The target is a response regulator receiver domain-containing protein from Flavobacterium: MKKHIFIIDDDPISIIILKKNLELIAISEEIVTFSNGKDAFNHLEKEYLKNEQYVIFLDINMPEMNGWEFLNKVEHLITSQNTSIYLLTSSINKADMEKAKQFLLIEKYLSKPICKEVLIEIKEKNKL

The starting binder is an antibody Fv, numbered sequentially along each chain: VH: EVQLVESGGGLVKPGGSLKLSCAASGFTSGINIESWVRQTPEKRLEWVAMIDADMGFRYYPDSVKGRFTISRDNAKNTLYLQMSSLRSEDTAMYYCARTEFDEPRQYWGQGTLVTVSA VL: DIQMTQSPASQSASLGESVTITCLASQTVYNELAWYQQKPGKSPQLLIYAIDNLADGVPSRFSGSGSGTKFSFKISSLQAEDFVSYYCQQSYRLPYTFGGGTKLEIK

Co-folded model of the target and the binder:
Amino acid sequence: MKKHIFIIDDDPISIIILKKNLELIAISEEIVTFSNGKDAFNHLEKEYLKNEQYVIFLDINMPEMNGWEFLNKVEHLITSQNTSIYLLTSSINKADMEKAKQFLLIEKYLSKPICKEVLIEIKEKNKL
Amino acid sequence: EVQLVESGGGLVKPGGSLKLSCAASGFTSGINIESWVRQTPEKRLEWVAMIDADMGFRYYPDSVKGRFTISRDNAKNTLYLQMSSLRSEDTAMYYCARTEFDEPRQYWGQGTLVTVSA
Amino acid sequence: DIQMTQSPASQSASLGESVTITCLASQTVYNELAWYQQKPGKSPQLLIYAIDNLADGVPSRFSGSGSGTKFSFKISSLQAEDFVSYYCQQSYRLPYTFGGGTKLEIK
Repeated sequence: MKKHIFIIDDDPISIIILKKNLELIAISEEIVTFSNGKDAFNHLEKEYLKNEQYVIFLDINMPEMNGWEFLNKVEHLITSQNTSIYLLTSSINKADMEKAKQFLLIEKYLSKPICKEVLIEIKEKNKL
Repeated sequence: EVQLVESGGGLVKPGGSLKLSCAASGFTSGINIESWVRQTPEKRLEWVAMIDADMGFRYYPDSVKGRFTISRDNAKNTLYLQMSSLRSEDTAMYYCARTEFDEPRQYWGQGTLVTVSA
Repeated sequence: DIQMTQSPASQSASLGESVTITCLASQTVYNELAWYQQKPGKSPQLLIYAIDNLADGVPSRFSGSGSGTKFSFKISSLQAEDFVSYYCQQSYRLPYTFGGGTKLEIK
């Protein structure tokens, strides 16, 4: 089964940190990055396949299409059966944590940067 | 232990060019971003270039974009800032800096002075 | 660009007193706010990151607070070495931008 890793974050420094941390834990899958939710949505709209696996790291706080708006747009396009979304924030708060529980697609709500131990858990859970 | 040492500053006329160097020593491995920060005579601080060469990442603010180029020589463990079309407002102390993200730490050099004057 | 408005530009105080410096961001920077110290003739040094996390080796008399667009930096029980300059910086959006600085002077 083909496996996809997406990073959706408008901060290039955050993308670099996460991509390098994934490589350090021996992730060999191609990591595709998007600097905004609109480009990520357009890509999924064209290329998403229900028989392939997707692990998506999604920043909440983006201009144009934030992480919540992205989730609402993909809700009817992708399924939690083959897609796991890790929702990222620079600041954990209770309201966003409760809102995240309403999305079946969201596997976990995490603070940036994601520590190596948590990334190892994500790798193991998704069999990457 | 860890050191960053800038060199290459000096007096240059408007429209001129200058290349700054930042020699790094004592660093181990780790995820990092290297950068140049300047401080004007009015004591204002500005990030003027950032690099991660492995990822092909380079960033410049509009104030210097097209005039400054950041680069790195991995064999020499040295960061560079090539400055061209210099203006009087580029007069500043130029620091190199390294931000490490594994145990979040930030290292700065001592600075090198660039004066752009007719 | 996100503008950081830092106040006051200068502040006089006595040893043992407490001072508070503020920064206002032109738009939300969430928790991506740092504080730097700069001694005369030296480079800036990171004191506080992500609003309220002390960098390694920074004394507990330094603290930060705030959120979104308004942030405060406090020094409790001022010591002689604290009478230097301080800057806030946002790291939410490139270009990362600094406040105009606050020079703390002994009275």

The site has two parts. A helical face of the target presents P12, I13, I16, I17, K20 and L24 to the heavy chain, while polar loops carrying D10, N61, S90 and S91 meet the light chain. Every structure and outcome here is computed, and none has been tested at the bench. Each design is built on and compared with the best so far, the reference. Residues without a chain label belong to the target.

We begin with light-chain E to S at position 32, which gives a predicted gain in affinity. The glutamate, in CDR-L1, rests against S90, and the serine hardly reaches it. No new contact explains the gain, though it may help to remove a charge that has no salt-bridge partner. This becomes the reference.

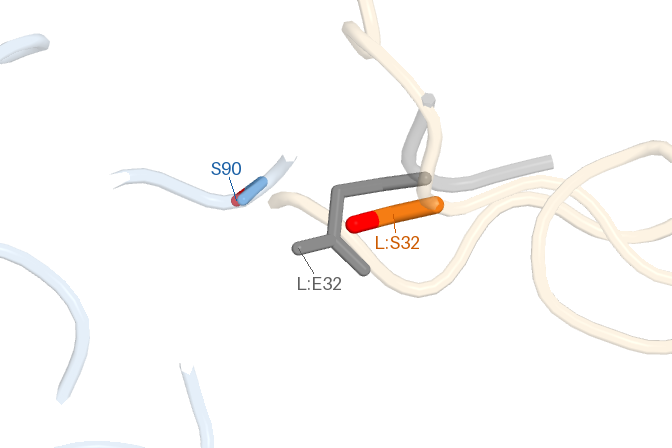
Light-chain E to S at position 32 beside S90, with the old side chain gray, the new one orange and target residues blue. In every panel, a dashed line is a polar contact in that particular model; the text follows the consensus of the predictions, so the two can differ.

With light-chain Y to R at position 92, the design matches the reference in predicted binding. In CDR-L3, the tyrosine only grazes D11 and N61, whereas the arginine forms a salt bridge with D10 and a hydrogen bond to the N61 backbone. The chemistry suits an acidic loop, yet brings no net benefit here, so the reference stays.

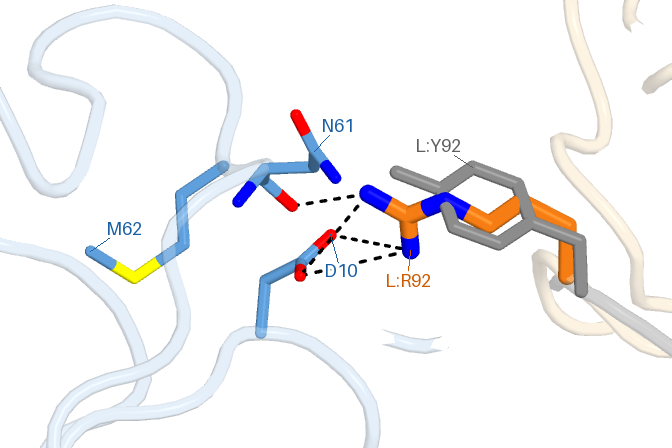
Light-chain Y to R at position 92, with D10, N61 and M62.

Heavy-chain G to D at position 56, with light-chain N to Q at position 53, is computed to be about equivalent to the reference. The aspartate adds a salt bridge to K20 where glycine had no lasting contact, and light-chain position 53 stays off the target either way. Meanwhile heavy-chain I33 loses I16, and heavy-chain M55 loses I16 and K19. The lost packing may cancel the new charge pair, and neither substitution is kept.

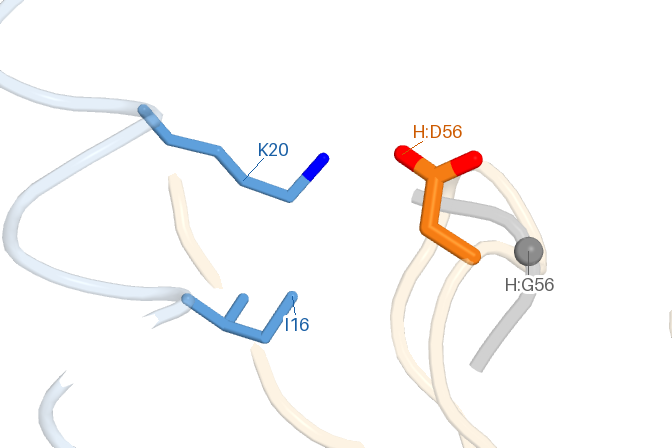
Heavy-chain G to D at position 56, with I16 and K20.

For heavy-chain D to N at position 52 and light-chain Y to Q at position 30, predicted binding goes down. The asparagine still lies against I16 but, being neutral, gives up the K20 salt bridge. The glutamine trades the tyrosine's hydrogen bond and packing with N61 for contact with S90 and S91. Heavy-chain I31 and I33 also slip off L24 and I16, respectively. Either substitution could be responsible, and both are dropped.

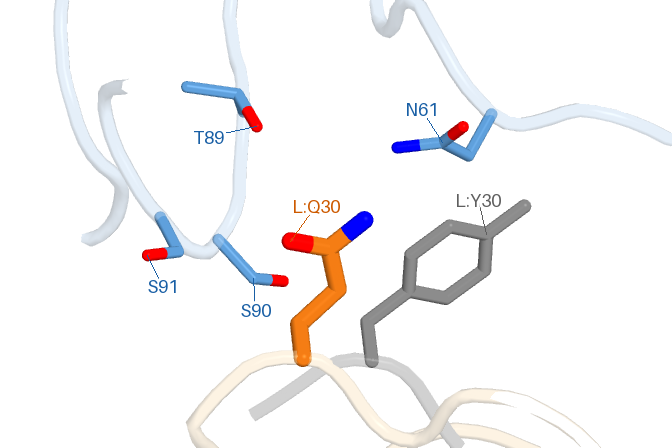
Light-chain Y to Q at position 30, with N61, T89, S90 and S91.

Placing heavy-chain I to M at position 31 and M to E at position 55 in the reference shifts predicted binding sharply for the worse. The isoleucine had nestled among I17, K20, N21 and L24, and the methionine had covered I16, K19 and K20. The variant cannot be placed reliably, so we have no new contacts to read. A floppier side chain at the first position, or a charge against I16 at the second, could spoil the fit.

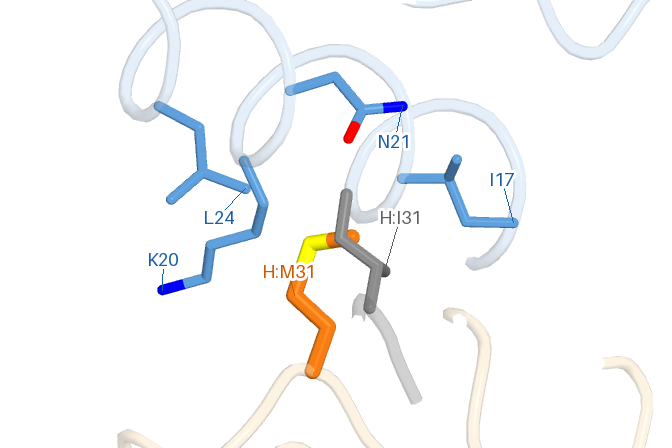
Heavy-chain I to M at position 31, with I17, K20, N21 and L24.

Under heavy-chain F to V at position 101, modelled affinity falls steeply. The CDR-H3 phenylalanine lies across I13 and I17, and with valine there is no dependable binding mode. This substitution stands alone, so the loss belongs to it. Valine is hydrophobic too, but probably too short to cover the isoleucines as a ring does.

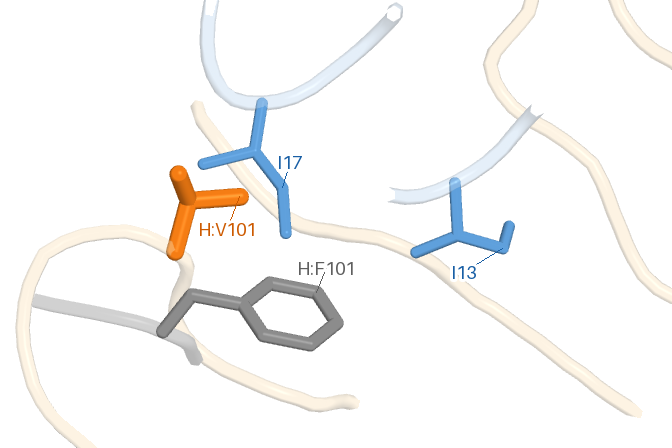
Heavy-chain F to V at position 101, overlaid on the earlier pose, with I13 and I17.

Heavy-chain D to S at position 54 and F to I at position 57 bring a large predicted loss in affinity. In the reference the aspartate only brushes K20, while the phenylalanine sits on P12, I13 and I16. The variant's placement is uncertain. I suspect the missing ring, given its broader contact, but the pair cannot be separated.

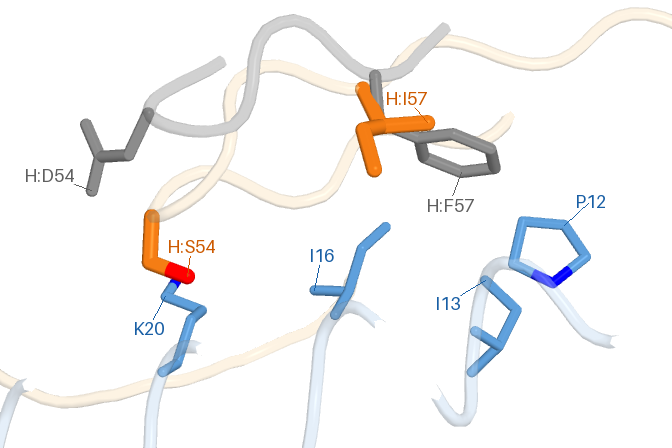
Heavy-chain F to I at position 57 and D to S at position 54, overlaid on the earlier pose, with P12, I13, I16 and K20.

With light-chain Y to F at position 30 and R to Q at position 93, the design is predicted to underperform the reference. Phenylalanine keeps the packing on N61 but has no hydroxyl for the hydrogen bond. Glutamine loses the arginine's salt bridge to D10 and finds no other stable partner. Both changes remove polar links to the loops, which plausibly accounts for the decline.

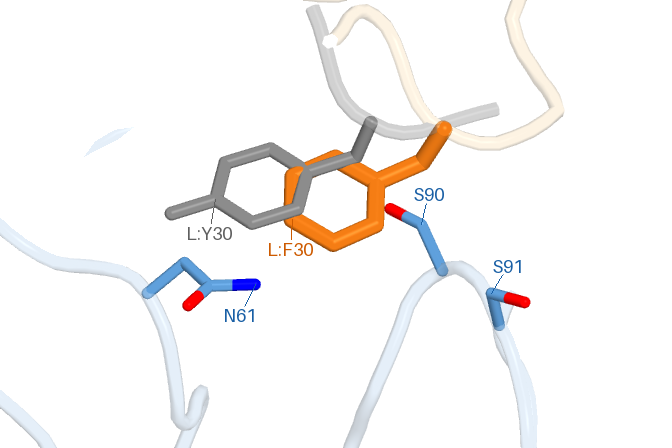
Light-chain Y to F at position 30, with N61, S90 and S91.

Heavy-chain I to Y at position 33, with light-chain R to G at position 93, is computed to be far weaker than the reference. No trustworthy complex emerges. Tyrosine may be too bulky where isoleucine fitted against I13 and I16, and glycine cannot pair with D10, so both halves of the interface may suffer.

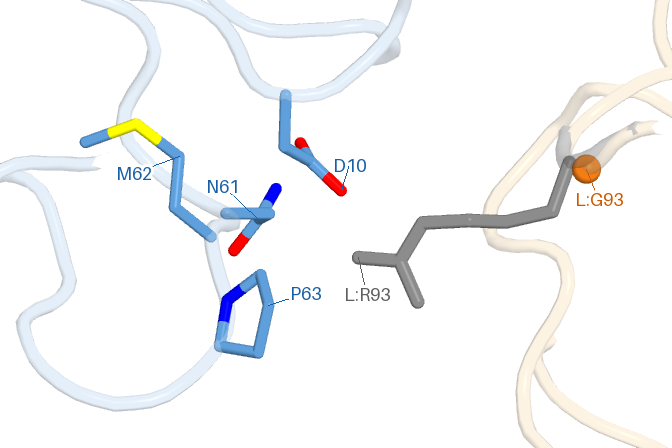
Light-chain R to G at position 93, overlaid on the earlier pose, with D10, N61, M62 and P63.

For light-chain R to Y at position 93 and Y to M at position 96, the predicted direction is steeply downward. The arginine's charge pair with D10 is again removed, along with a tyrosine that skims D11 and I13. The pose is too uncertain to interpret, though the result fits a need for positive charge at light-chain position 93.

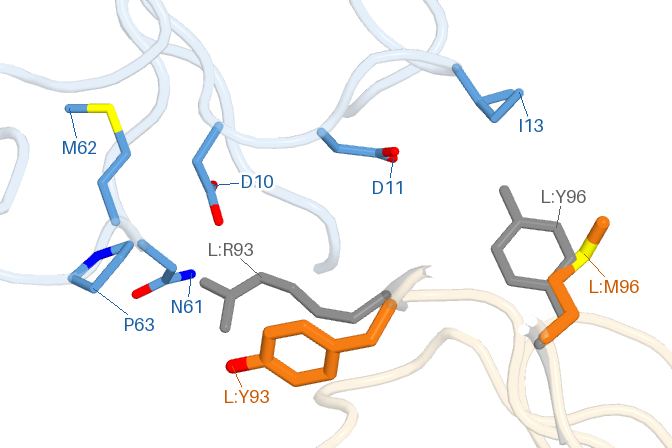
Light-chain R to Y at position 93 and Y to M at position 96, overlaid on the earlier pose, with D10, D11, I13, N61, M62 and P63.

Putting light-chain Y to E at position 30 and Y to R at position 92 into the reference shifts predicted binding favorably. The glutamate preserves the tyrosine's hydrogen bond and packing with N61 and adds a hydrogen bond to S90. The arginine, replacing a marginal contact, pairs with D10 and D59 and bonds to the N61 backbone. Since that arginine made little difference alone, the glutamate seems to tip the balance, by itself or in partnership with it. Both are carried forward in the new reference.

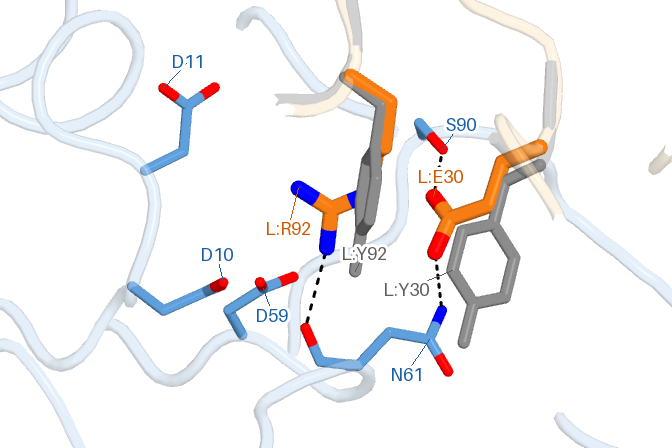
Light-chain Y to E at position 30 and Y to R at position 92, with D10, D11, D59, N61 and S90.

Under heavy-chain F to Y at position 101 and light-chain S to Y at position 32, modelled affinity moves upward. The heavy-chain tyrosine keeps an aromatic ring on I13 and I17, and the light-chain tyrosine reaches S90, where serine had no consistent contact. Light-chain R92 lets go of D59, so that salt bridge appears dispensable. The extra packing may help, but neither substitution can claim the credit alone. This design becomes the reference.

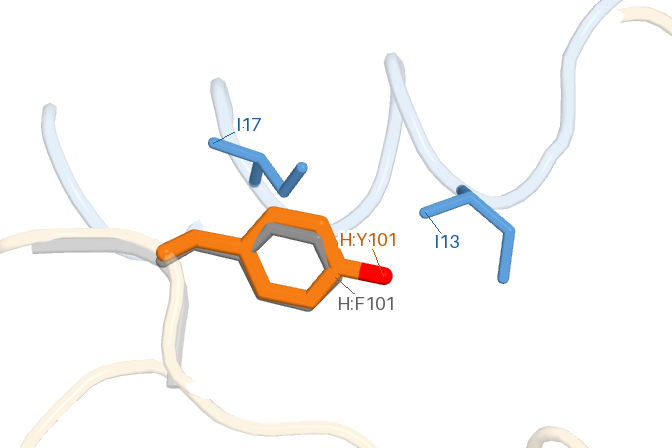
Heavy-chain F to Y at position 101, with I13 and I17.

Heavy-chain F to W at position 57 and light-chain R to Y at position 92 give a large loss in predicted affinity. Tryptophan meets the same P12, I13 and I16 as phenylalanine, and light-chain Y96 gains packing on I13. The new tyrosine, however, forfeits the D10 salt bridge and the backbone hydrogen bond, and only grazes N61. That is the visible damage, though the larger tryptophan ring may also fit less well.

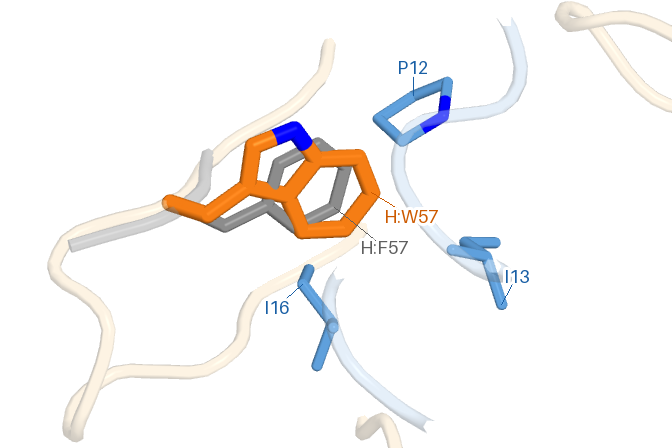
Heavy-chain F to W at position 57, with P12, I13 and I16.

With light-chain E to Y at position 30 and R to Y at position 92, predicted binding falls far short of the reference. The glutamate's contacts with N61 and S90 and the arginine's with D10 and N61 are given up, and no convincing pose remains. These same tyrosines were tolerated earlier, so their effect seems to depend on context. Perhaps they now crowd light-chain Y32.

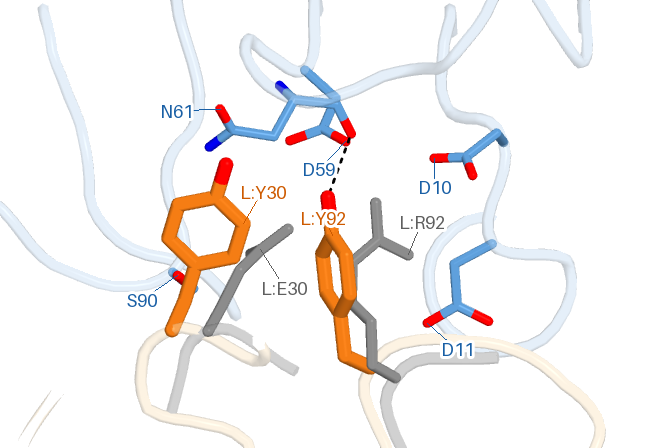
Light-chain R to Y at position 92 and E to Y at position 30, with D10, D11, D59, N61 and S90.

Heavy-chain Y to H at position 101, with light-chain Y to M at position 96, comes out much weaker in the prediction. The variant has no reliable placement. Histidine is a smaller, more polar ring and probably a poorer cover for I13 and I17. Light-chain Y96 touches I13 only lightly, but it appears among the substitutions of an earlier large loss and may support the surrounding loops.

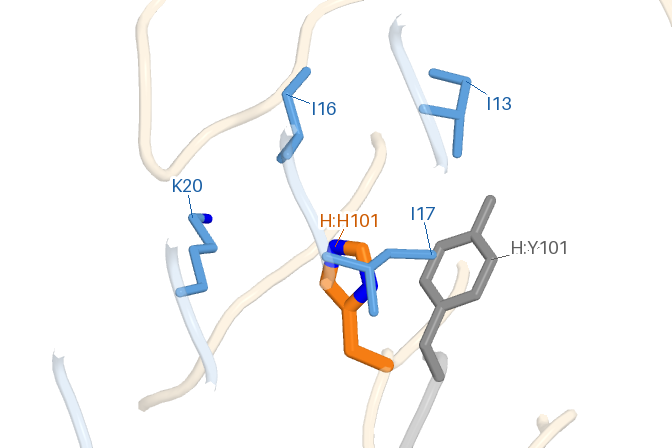
Heavy-chain Y to H at position 101, overlaid on the earlier pose, with I13, I16, I17 and K20.

For heavy-chain F to L at position 57 and Y to K at position 101, expected binding heads sharply down, again without a credible pose. Both rings flanking I13 are removed. Leucine offers less surface to P12 and I16, and lysine would bring a charge to I13 and I17, so either could be costly.

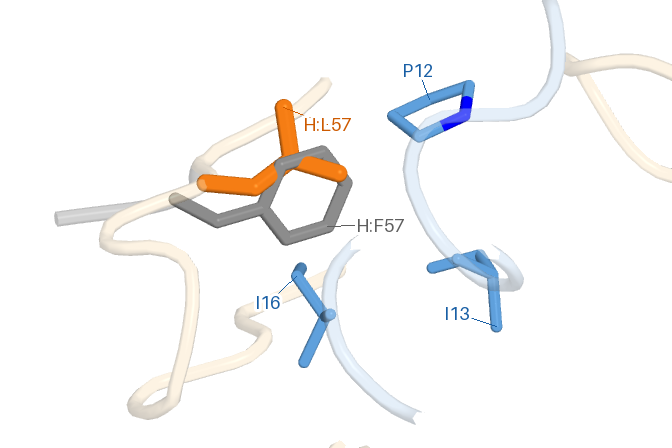
Heavy-chain F to L at position 57, overlaid on the earlier pose, with P12, I13 and I16.

The best design overall carries heavy-chain Y101 with light-chain E30, Y32 and R92. It is predicted to bind far better than the start, with a confidently modelled interface: VH: EVQLVESGGGLVKPGGSLKLSCAASGFTSGINIESWVRQTPEKRLEWVAMIDADMGFRYYPDSVKGRFTISRDNAKNTLYLQMSSLRSEDTAMYYCARTEYDEPRQYWGQGTLVTVSA VL: DIQMTQSPASQSASLGESVTITCLASQTVENYLAWYQQKPGKSPQLLIYAIDNLADGVPSRFSGSGSGTKFSFKISSLQAEDFVSYYCQQSRRLPYTFGGGTKLEIK

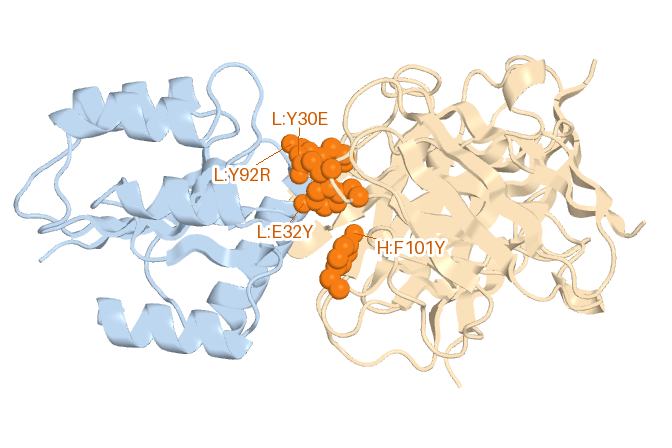
The final complex, with the target pale blue, the binder pale orange and side chains that differ from the start as orange spheres.

On the helical face, the predictions favor close hydrophobic packing. Heavy-chain position 101 wants phenylalanine or tyrosine over I13 and I17, the clearest lesson because shrinking it to valine is enough for a large predicted loss. Heavy-chain F57, I31, I33 and M55 cover the rest of the face, and heavy-chain D52 pairs with K20. These are best retained, although each was only changed alongside another residue.

At the loops, the predictions favor arginines at light-chain positions 92 and 93 for D10, with light-chain E30 contacting N61 and S90. Light-chain N31 and Y32 also meet S90, and light-chain L94 rests on P12. Avoid small or charged replacements for the rings around I13, avoid stripping the positive charge facing D10, and be wary of replacing light-chain Y96. An added salt bridge does not by itself guarantee better predicted binding, especially when packing is lost with it.